# Edits to an antibody Fv against the UPF0122 protein GX750_07060

The target was the UPF0122 protein GX750_07060 from a Clostridia bacterium.

Target sequence: MLDKVTRMAWLYDFYGSLLTEKQRRFVELYYHQDFSLAEIASLTGISRQAVYDLLKRSENALEDYEASLGFLEKYLEQQKIVAQLRELLLKAQVQEDLFRGADQLLTSLLEVYQET

Starting Fv, numbered sequentially along each chain: VH: EVQLVESGGGLVQPGGSLRLSCAASGFTFNFYSDHWVRQAPGKGLEWVASIIPSKGRTYYADSVKGRFTISADTSKNTAYLQMNSLRAEDTAVYYCARPDIISDNALAYWGQGTLVTVSS VL: DIQMTQSPSSLSASVGDRVTITCRASQSIDNYLAWYQQKPGKAPKLLIYSADNLHSGVPSRFSGSRSGTDFTLTISSLQPEDFATYYCQQIESKSHTFGQGTKVEIK

Predicted structure:
């Protein structure tokens, strides 16, 4: 399980477009721009508790999408499989050109889950 | 073999600057974050900064925010800590650390540490 | 920031003793908690991740548990090589705070 900041970074990339505009704004202020709860409260004119509650609902929405769709879990499993395959290719001492070609394809496979 | 090696520590006067490097080798997988953790002589561990290189996200402890900058060069598998406006309380051994991609996000890999001494 | 209050700050125990170290988080951190061991002059070593999962290669005498915001590291039968300082770390917030540490002395 990723640390929460890292987990939220990936969940936002997968599911951020499914959040409401307000939810996205608060996640971006808190996680992307690294504002504190107090700073967001000052910037938006609502209480620190309201900021906290909105962020919590936004995080829960991202977790609910992950519970239903599982894209991050599948991505992490794919990363493990690719790492194992890279180790096998190195042990097999595949020709350098073939290794680079295979490695580029594996990198591309991993990037499929992170389309814009 | 997975290895992290810090470099760039040394003696510097208050107000000075120093750049630390953390070179990683032996990884066959992408890591999700790089971390700097420091330990003042005879004291406990203090988390300093982290970066998520693929997302360009950086986070800092309040004690260093505005003075330190974490960055990464993924092509060189190296993370950096630029330390400006150094103070005596920044004197510490600085470790870089990374999570284990397979089992968990906790800091499974650590370097040997590099000593930064800030003294007049 | 989330404060991690670790207790005790030090303890002495004999080989074979059961040792318990606790961390209390100032707010909920779910299972975003890790335990580290550090020997003098060495980098920290991960013991427990996600509150209760044993890291690869760590002896089974180490275990972690959670009750609400209270987290416990247990060494079931203390060995001479377990002389070290132990730290908890929360990784739920952006600041990744450590506890102040517990020094375990063998006596």

All structures and binding effects were model predictions, and experiments might show otherwise.

## 1. Heavy-chain K55Q+R57S, light-chain Y32L+E92D

Heavy-chain Lys55 and Arg57 contacted target Trp10, Asp13 and His32, while light-chain Tyr32 and Glu92 met target Lys4. These edits probably left the Fv binding far less tightly. The mutant could not be placed reliably, so the loss of two salt bridges was only a possible cause.

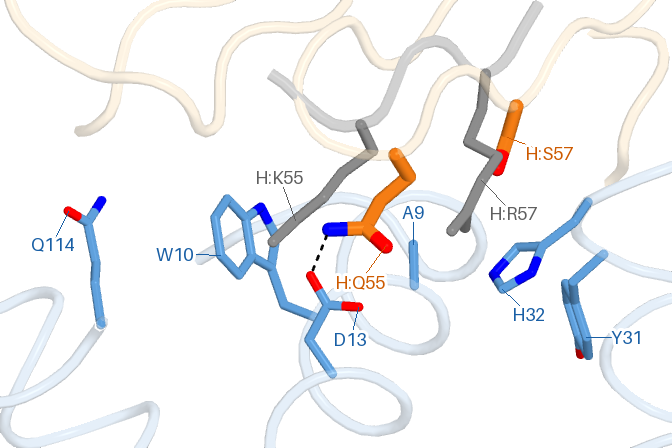
Heavy-chain K55Q+R57S near target Trp10, Asp13 and His32, with old side chains gray, new ones orange and target residues blue. Only one of the repeated predictions is pictured each time, with dashes for its possible hydrogen bonds; the discussion ignores those that don't recur across predictions.

## 2. Heavy-chain I102F

Heavy-chain Ile102 rested against target Lys80. The predicted verdict was beneficial, and this mutant became the current lead. Phenylalanine kept the same partner, while heavy-chain Asn105 traded some contact with target Met1 for a hydrogen bond to Asp3. The contacts did not clearly explain the gain.

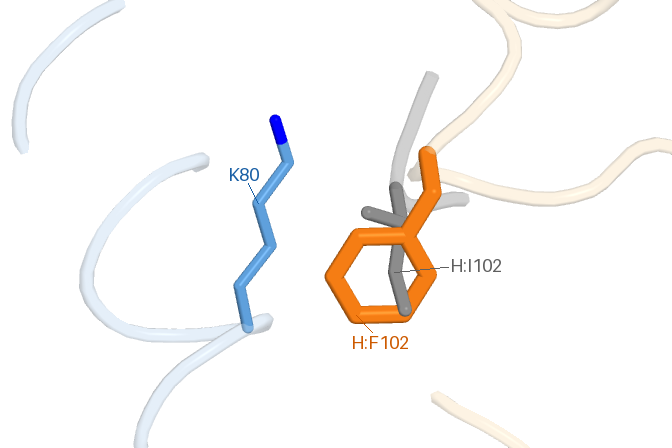
Heavy-chain I102F beside target Lys80.

## 3. Heavy-chain F31L+Y59S+D104Y, light-chain Y32D

Heavy-chain Phe31 had no stable partner, Tyr59 touched target Val5, Tyr31 and Asp34, and Asp104 bonded to target Met1. Light-chain Tyr32 covered target Met1, Asp3 and Lys4. In short, the prediction was far worse. No dependable complex emerged; removing two tyrosines and placing a carboxylate near target Asp3 may have contributed.

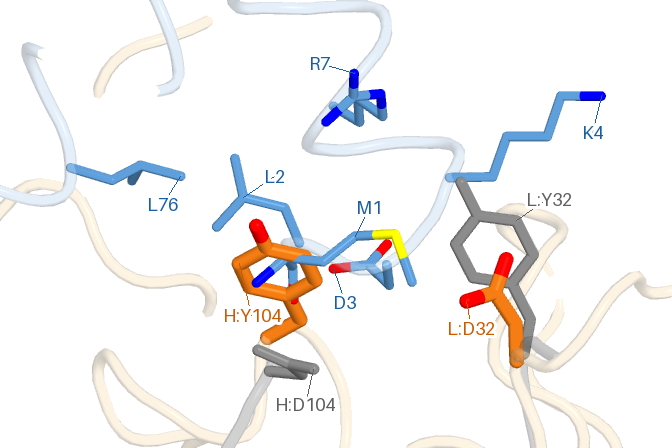
Light-chain Y32D and heavy-chain D104Y, overlaid on the earlier pose near target Met1, Asp3 and Lys4.

## 4. Heavy-chain N30G+F31V+R57Y, light-chain I91L

Heavy-chain Asn30 grazed the target around Gln79, Phe31 lacked steady contact, and Arg57 bonded to target His32. Light-chain Ile91 met target Asp3 and Lys4. Binding was predicted to tighten, and the mutant became the current lead.

Heavy-chain Val31 settled among target Leu2, Trp10, Tyr75 and Leu76, a hydrophobic patch that may suit a compact branched side chain better than a ring. Heavy-chain Gly30 bonded through its backbone to target Gln79, and Tyr57 kept target His32 while adding Ala9. Light-chain Leu91 preserved the earlier contacts. No single edit could be credited.

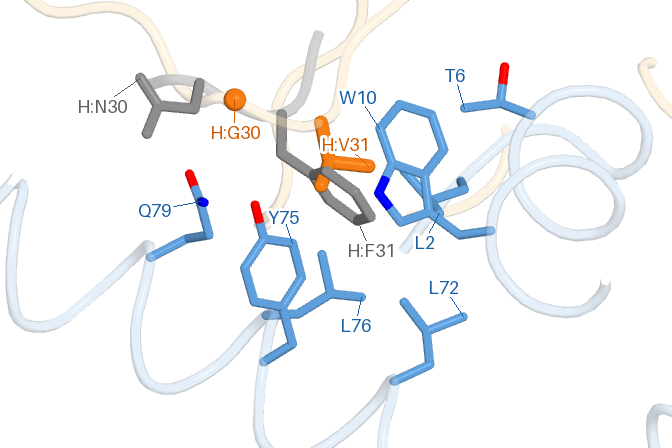
Heavy-chain N30G+F31V among target Leu2, Trp10, Tyr75, Leu76 and Gln79.

## 5. Heavy-chain G30D+V31I, light-chain L91S+E92Y

Heavy-chain Gly30 and Val31 held target Gln79 and the hydrophobic patch; light-chain Leu91 and Glu92 engaged target Asp3 and Lys4. The computed effect was inconsequential. Heavy-chain Asp30 and Ile31 added contacts with target Gln79, and light-chain Tyr92 replaced a salt bridge with hydrogen bonds to target Lys4 and Lys56. Light-chain Ser91 retained the backbone bond to target Lys4, which apparently did not require leucine.

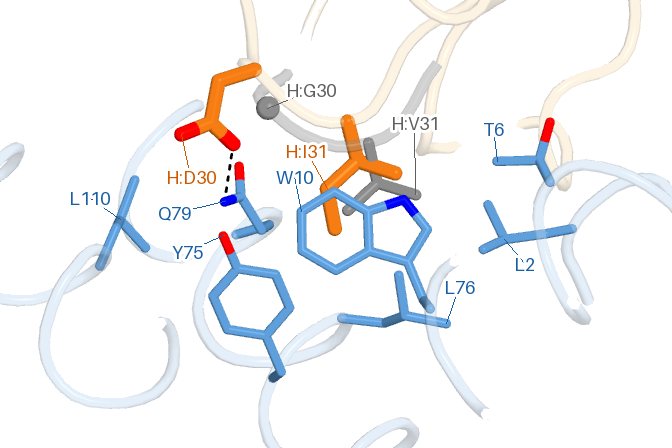
Heavy-chain G30D+V31I near target Trp10, Leu76 and Gln79.

## 6. Heavy-chain Y59N+F102D, light-chain K94Y

Heavy-chain Tyr59 lay against target Val5, Tyr31 and Asp34, and Phe102 against target Lys80. Light-chain Lys94 formed a salt bridge with target Asp34. Put briefly, the mutant was modelled as far worse. Heavy-chain Asn59 kept only target Asp34, Asp102 paired with target Lys80, and light-chain Tyr94 met target Tyr30, Phe35 and Ser36. The new polar contacts perhaps could not repay the lost heavy-chain aromatic packing and the broken salt bridge.

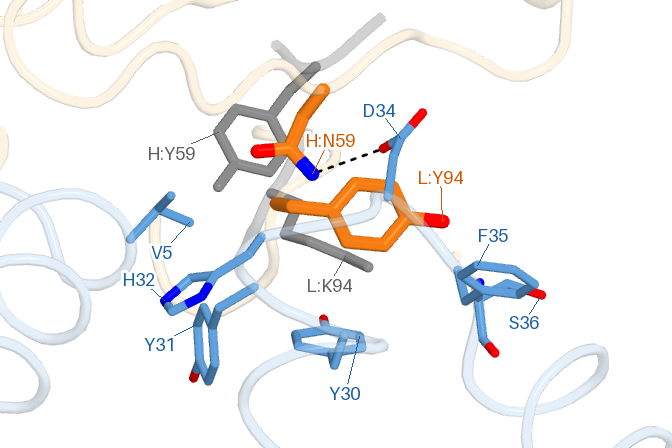
Light-chain K94Y and heavy-chain Y59N near target Val5, Tyr31, Asp34 and Phe35.

## 7. Heavy-chain P99L+N105G, light-chain E92Y

Heavy-chain Pro99 made no lasting contact, Asn105 skimmed the target's N-terminus, and light-chain Glu92 paired with target Lys4. The edits were expected to strengthen binding, and all were carried into the current lead.

Heavy-chain Leu99 reached target Asp3, and Gly105 formed a backbone hydrogen bond with target Met1, possibly helped by glycine's flexibility. Light-chain Tyr92 bonded to target Lys4 and Lys56, and light-chain His96 to target Asp3. Since E92Y had also appeared in the neutral fifth mutant, the heavy-chain edits may have mattered, although neither was isolated.

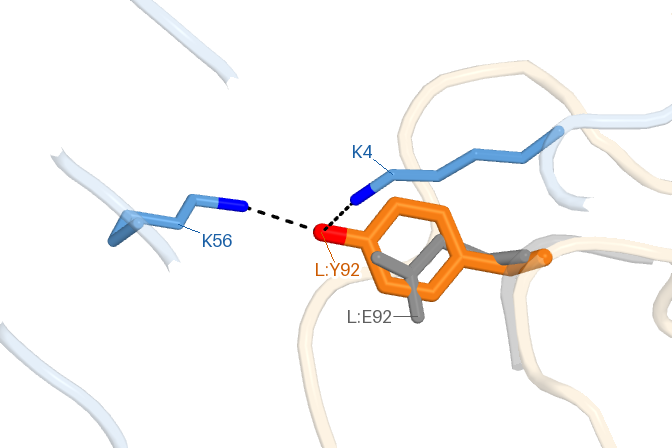
Light-chain E92Y beside target Lys4 and Lys56.

## 8. Heavy-chain K55N

Heavy-chain Lys55 lay along target Trp10 and formed a salt bridge with Asp13. The modelled verdict was detrimental. Asparagine only brushed target Ala9 and Asp13, suggesting that this site needed lysine's reach and positive charge.

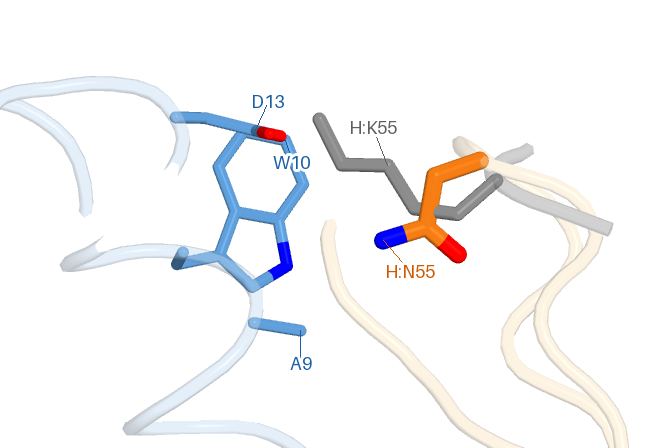
Heavy-chain K55N near target Ala9, Trp10 and Asp13.

## 9. Heavy-chain Y57F

Heavy-chain Tyr57 leaned on target Ala9 and His32. In a word, the prediction was neutral. Phenylalanine kept both contacts, so the hydroxyl appeared dispensable.

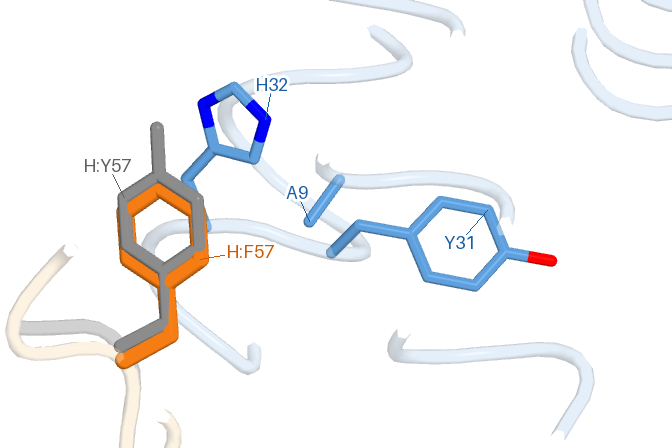
Heavy-chain Y57F beside target Ala9 and His32.

## 10. Heavy-chain L99I+I101R+D104R

Heavy-chain Leu99 touched target Asp3, Ile101 met target Gln79 and Lys80, and Asp104 grazed target Met1. The mutant was predicted to bind less tightly. Of these positions, only 101 changed partners, its arginine leaving target Gln79 for Leu76 and a salt bridge with Glu77. Desolvating that charge beside target Lys80 may have outweighed the new bonds, though the other edits could have contributed.

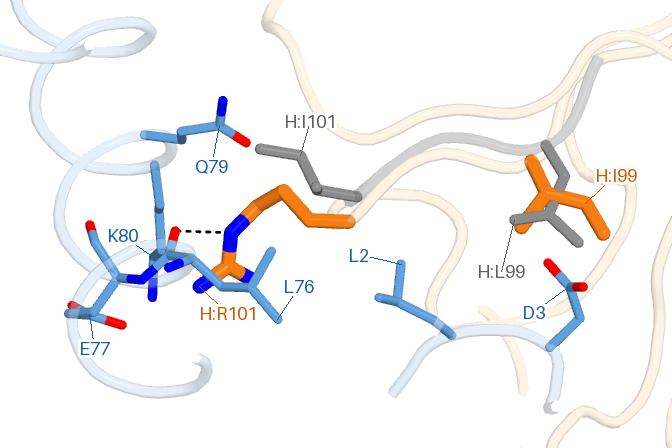
Heavy-chain L99I+I101R near target Asp3, Leu76, Glu77 and Lys80.

## 11. Heavy-chain D104L

Heavy-chain Asp104 scarcely reached target Met1. The edit was computed to be inconsequential. Leucine was equally peripheral, which probably explained why removing the charge mattered little.

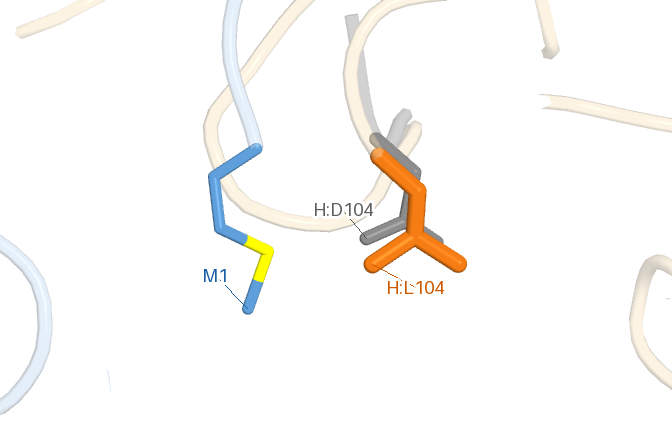
Heavy-chain D104L near target Met1.

## 12. Heavy-chain V31A+L99F+D104L, light-chain Y92W

Heavy-chain Val31 occupied the hydrophobic patch, Leu99 met target Asp3, and Asp104 remained marginal. Light-chain Tyr92 bonded to target Lys4 and Lys56. The predicted result was, in a word, worse. Heavy-chain Ala31 lost target Tyr75 and Leu76, and light-chain Trp92 lost both hydrogen bonds. These losses plausibly outweighed the new contact between heavy-chain Phe99 and target Leu2.

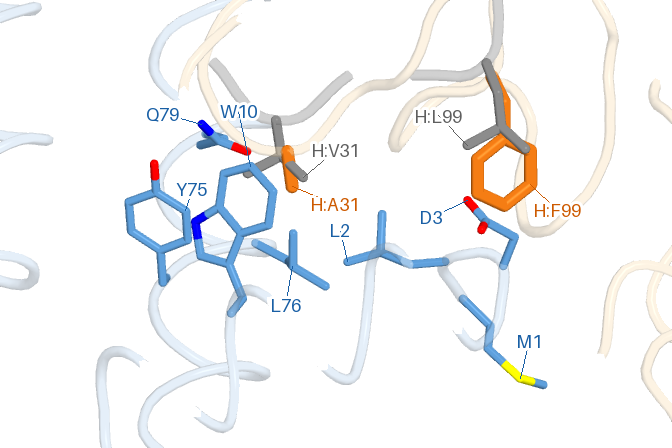
Heavy-chain V31A+L99F among target Leu2, Asp3, Trp10, Tyr75 and Leu76.

## 13. Heavy-chain F102Q, light-chain Y32W+K94Y

Heavy-chain Phe102 covered target Lys80 and Ala83. Light-chain Tyr32 touched target Asp3 and Lys4, and Lys94 paired with target Asp34. Predicted binding stayed about as tight. Heavy-chain Gln102 disengaged, but light-chain Trp32 added target Met1, and Tyr94 bonded to the target backbone from Asp34 to Ser36. Gains and losses may have cancelled.

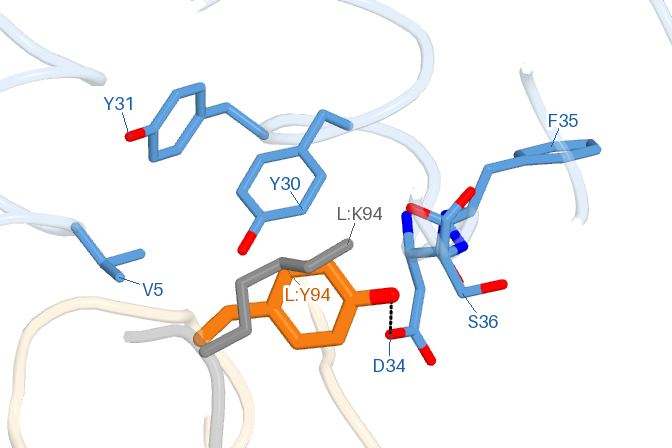
Light-chain K94Y beside target Tyr30, Asp34, Phe35 and Ser36.

## 14. Heavy-chain Y32S

Heavy-chain Tyr32 had originally touched target Leu2, Thr6, Trp10 and Leu76, but had no steady partner in the current lead. The modelled effect was inconsequential. Serine only skimmed target Trp10; heavy-chain Val31 had presumably taken over this patch.

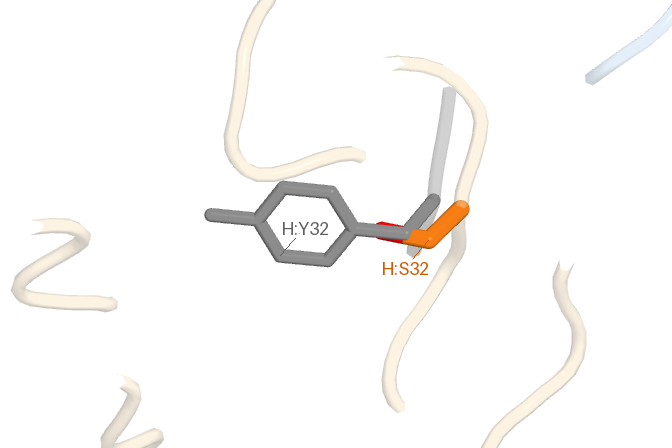
Heavy-chain Y32S, with no target residue close enough to be drawn.

## 15. Heavy-chain Y57H

Heavy-chain Tyr57 contacted target Ala9 and His32. The prediction could be summed up as neutral. Histidine retained only target His32, suggesting that a smaller ring sufficed.

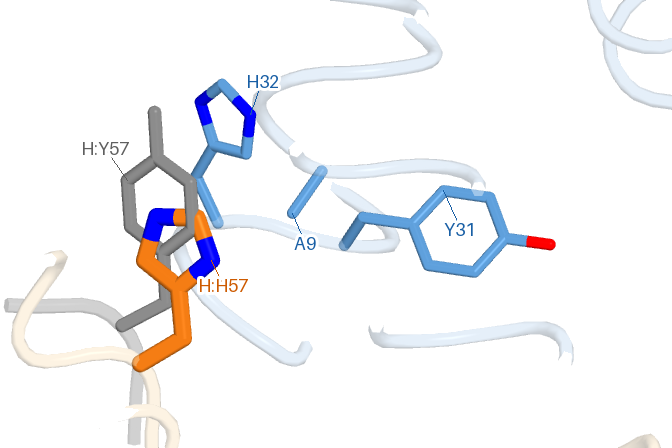
Heavy-chain Y57H near target Ala9 and His32.

## 16. Heavy-chain Y59W+F102L, light-chain Y92K

Heavy-chain Tyr59 met target Val5, Tyr31 and Asp34, and Phe102 met target Lys80 and Ala83. Light-chain Tyr92 bonded to target Lys4 and Lys56. The mutant was expected to bind about as tightly as the current lead. Heavy-chain Trp59 lost target Tyr31, Leu102 lost target Ala83, and light-chain Lys92 faced two like charges. New hydrogen bonds from heavy-chain Gly30 and Ser33 to target Gln79 and Thr6 may have compensated.

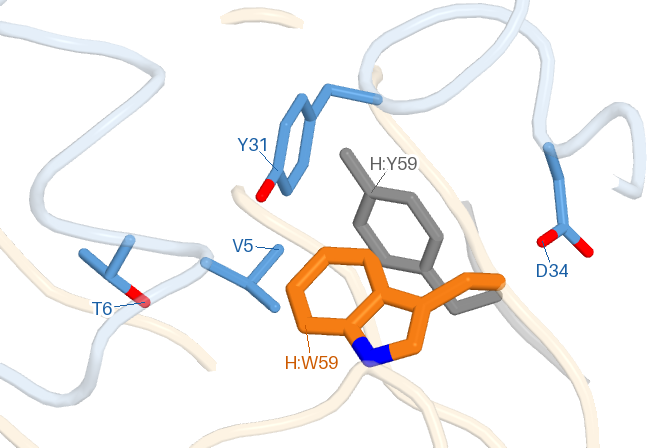
Heavy-chain Y59W near target Val5, Tyr31 and Asp34.

## 17. Heavy-chain K55E, light-chain S50Y+L91W+Y92W

Heavy-chain Lys55 paired with target Asp13. Light-chain Ser50 grazed target Met1, while Leu91 and Tyr92 engaged target Asp3, Lys4 and Lys56. The computed verdict was detrimental. Light-chain Tyr50 and Trp91 added packing at the target's N-terminus, but Trp92 lost both hydrogen bonds. Heavy-chain Glu55 faced target Asp13, and repulsion there was a likely contributor.

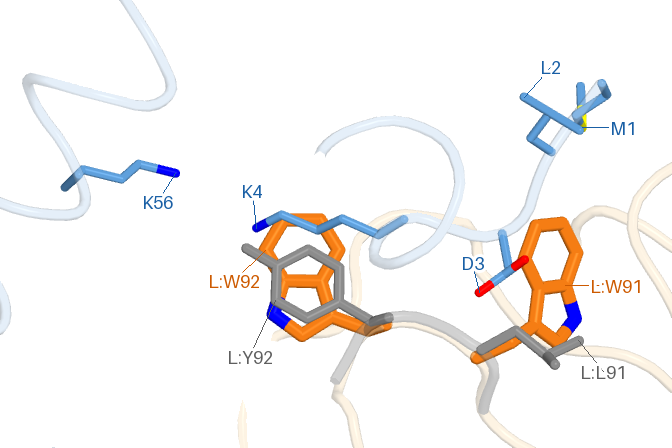
Light-chain L91W+Y92W near target Met1, Asp3, Lys4 and Lys56.

## The resulting design and the target's preferences

The seventh mutant was the best overall, with a confidently modelled interface and far better predicted binding than the starting Fv. It carried heavy-chain N30G+F31V+R57Y+P99L+I102F+N105G and light-chain I91L+E92Y.

Final sequence: VH: EVQLVESGGGLVQPGGSLRLSCAASGFTFGVYSDHWVRQAPGKGLEWVASIIPSKGYTYYADSVKGRFTISADTSKNTAYLQMNSLRAEDTAVYYCARLDIFSDGALAYWGQGTLVTVSS VL: DIQMTQSPSSLSASVGDRVTITCRASQSIDNYLAWYQQKPGKAPKLLIYSADNLHSGVPSRFSGSRSGTDFTLTISSLQPEDFATYYCQQLYSKSHTFGQGTKVEIK

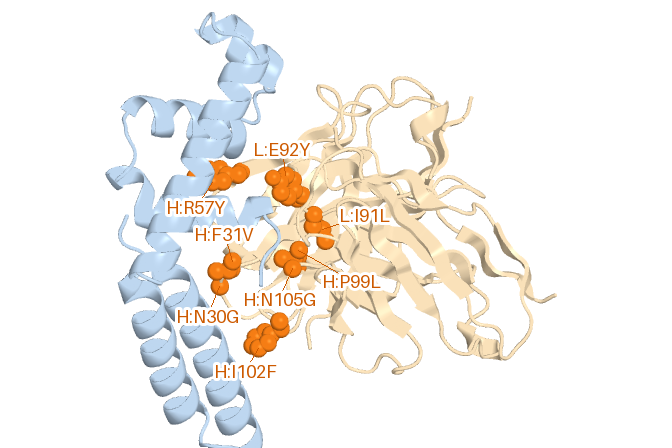
The final complex, with the target pale blue, the Fv pale orange and side chains that differ from the start shown as orange spheres.

On the heavy chain, the predictions most clearly favored a long cation at 55 for target Trp10 and Asp13, and phenylalanine over isoleucine at 102 against target Lys80. Combined edits pointed to a branched hydrophobic residue at 31 for target Leu2, Trp10, Tyr75 and Leu76, an aromatic at 59 beside target Val5, and a nonpolar residue at 101. Tyrosine, phenylalanine and histidine all served at 57 against target His32.

Around the target's N-terminus, the predictions favored heavy-chain Leu99 and Gly105 together with light-chain Tyr92, supported by an aromatic at light-chain 32 and the backbone of light-chain 91. Light-chain 94 held the loop around target Asp34 with either lysine or tyrosine.

The predictions argued against shortening heavy-chain Lys55 or reversing its charge. Less certainly, because the edits came in groups, they disfavored alanine at heavy-chain 31, small polar residues at 59, arginine at 101 and aspartate at 102, as well as a nonaromatic residue at light-chain 32 and tryptophan at light-chain 92.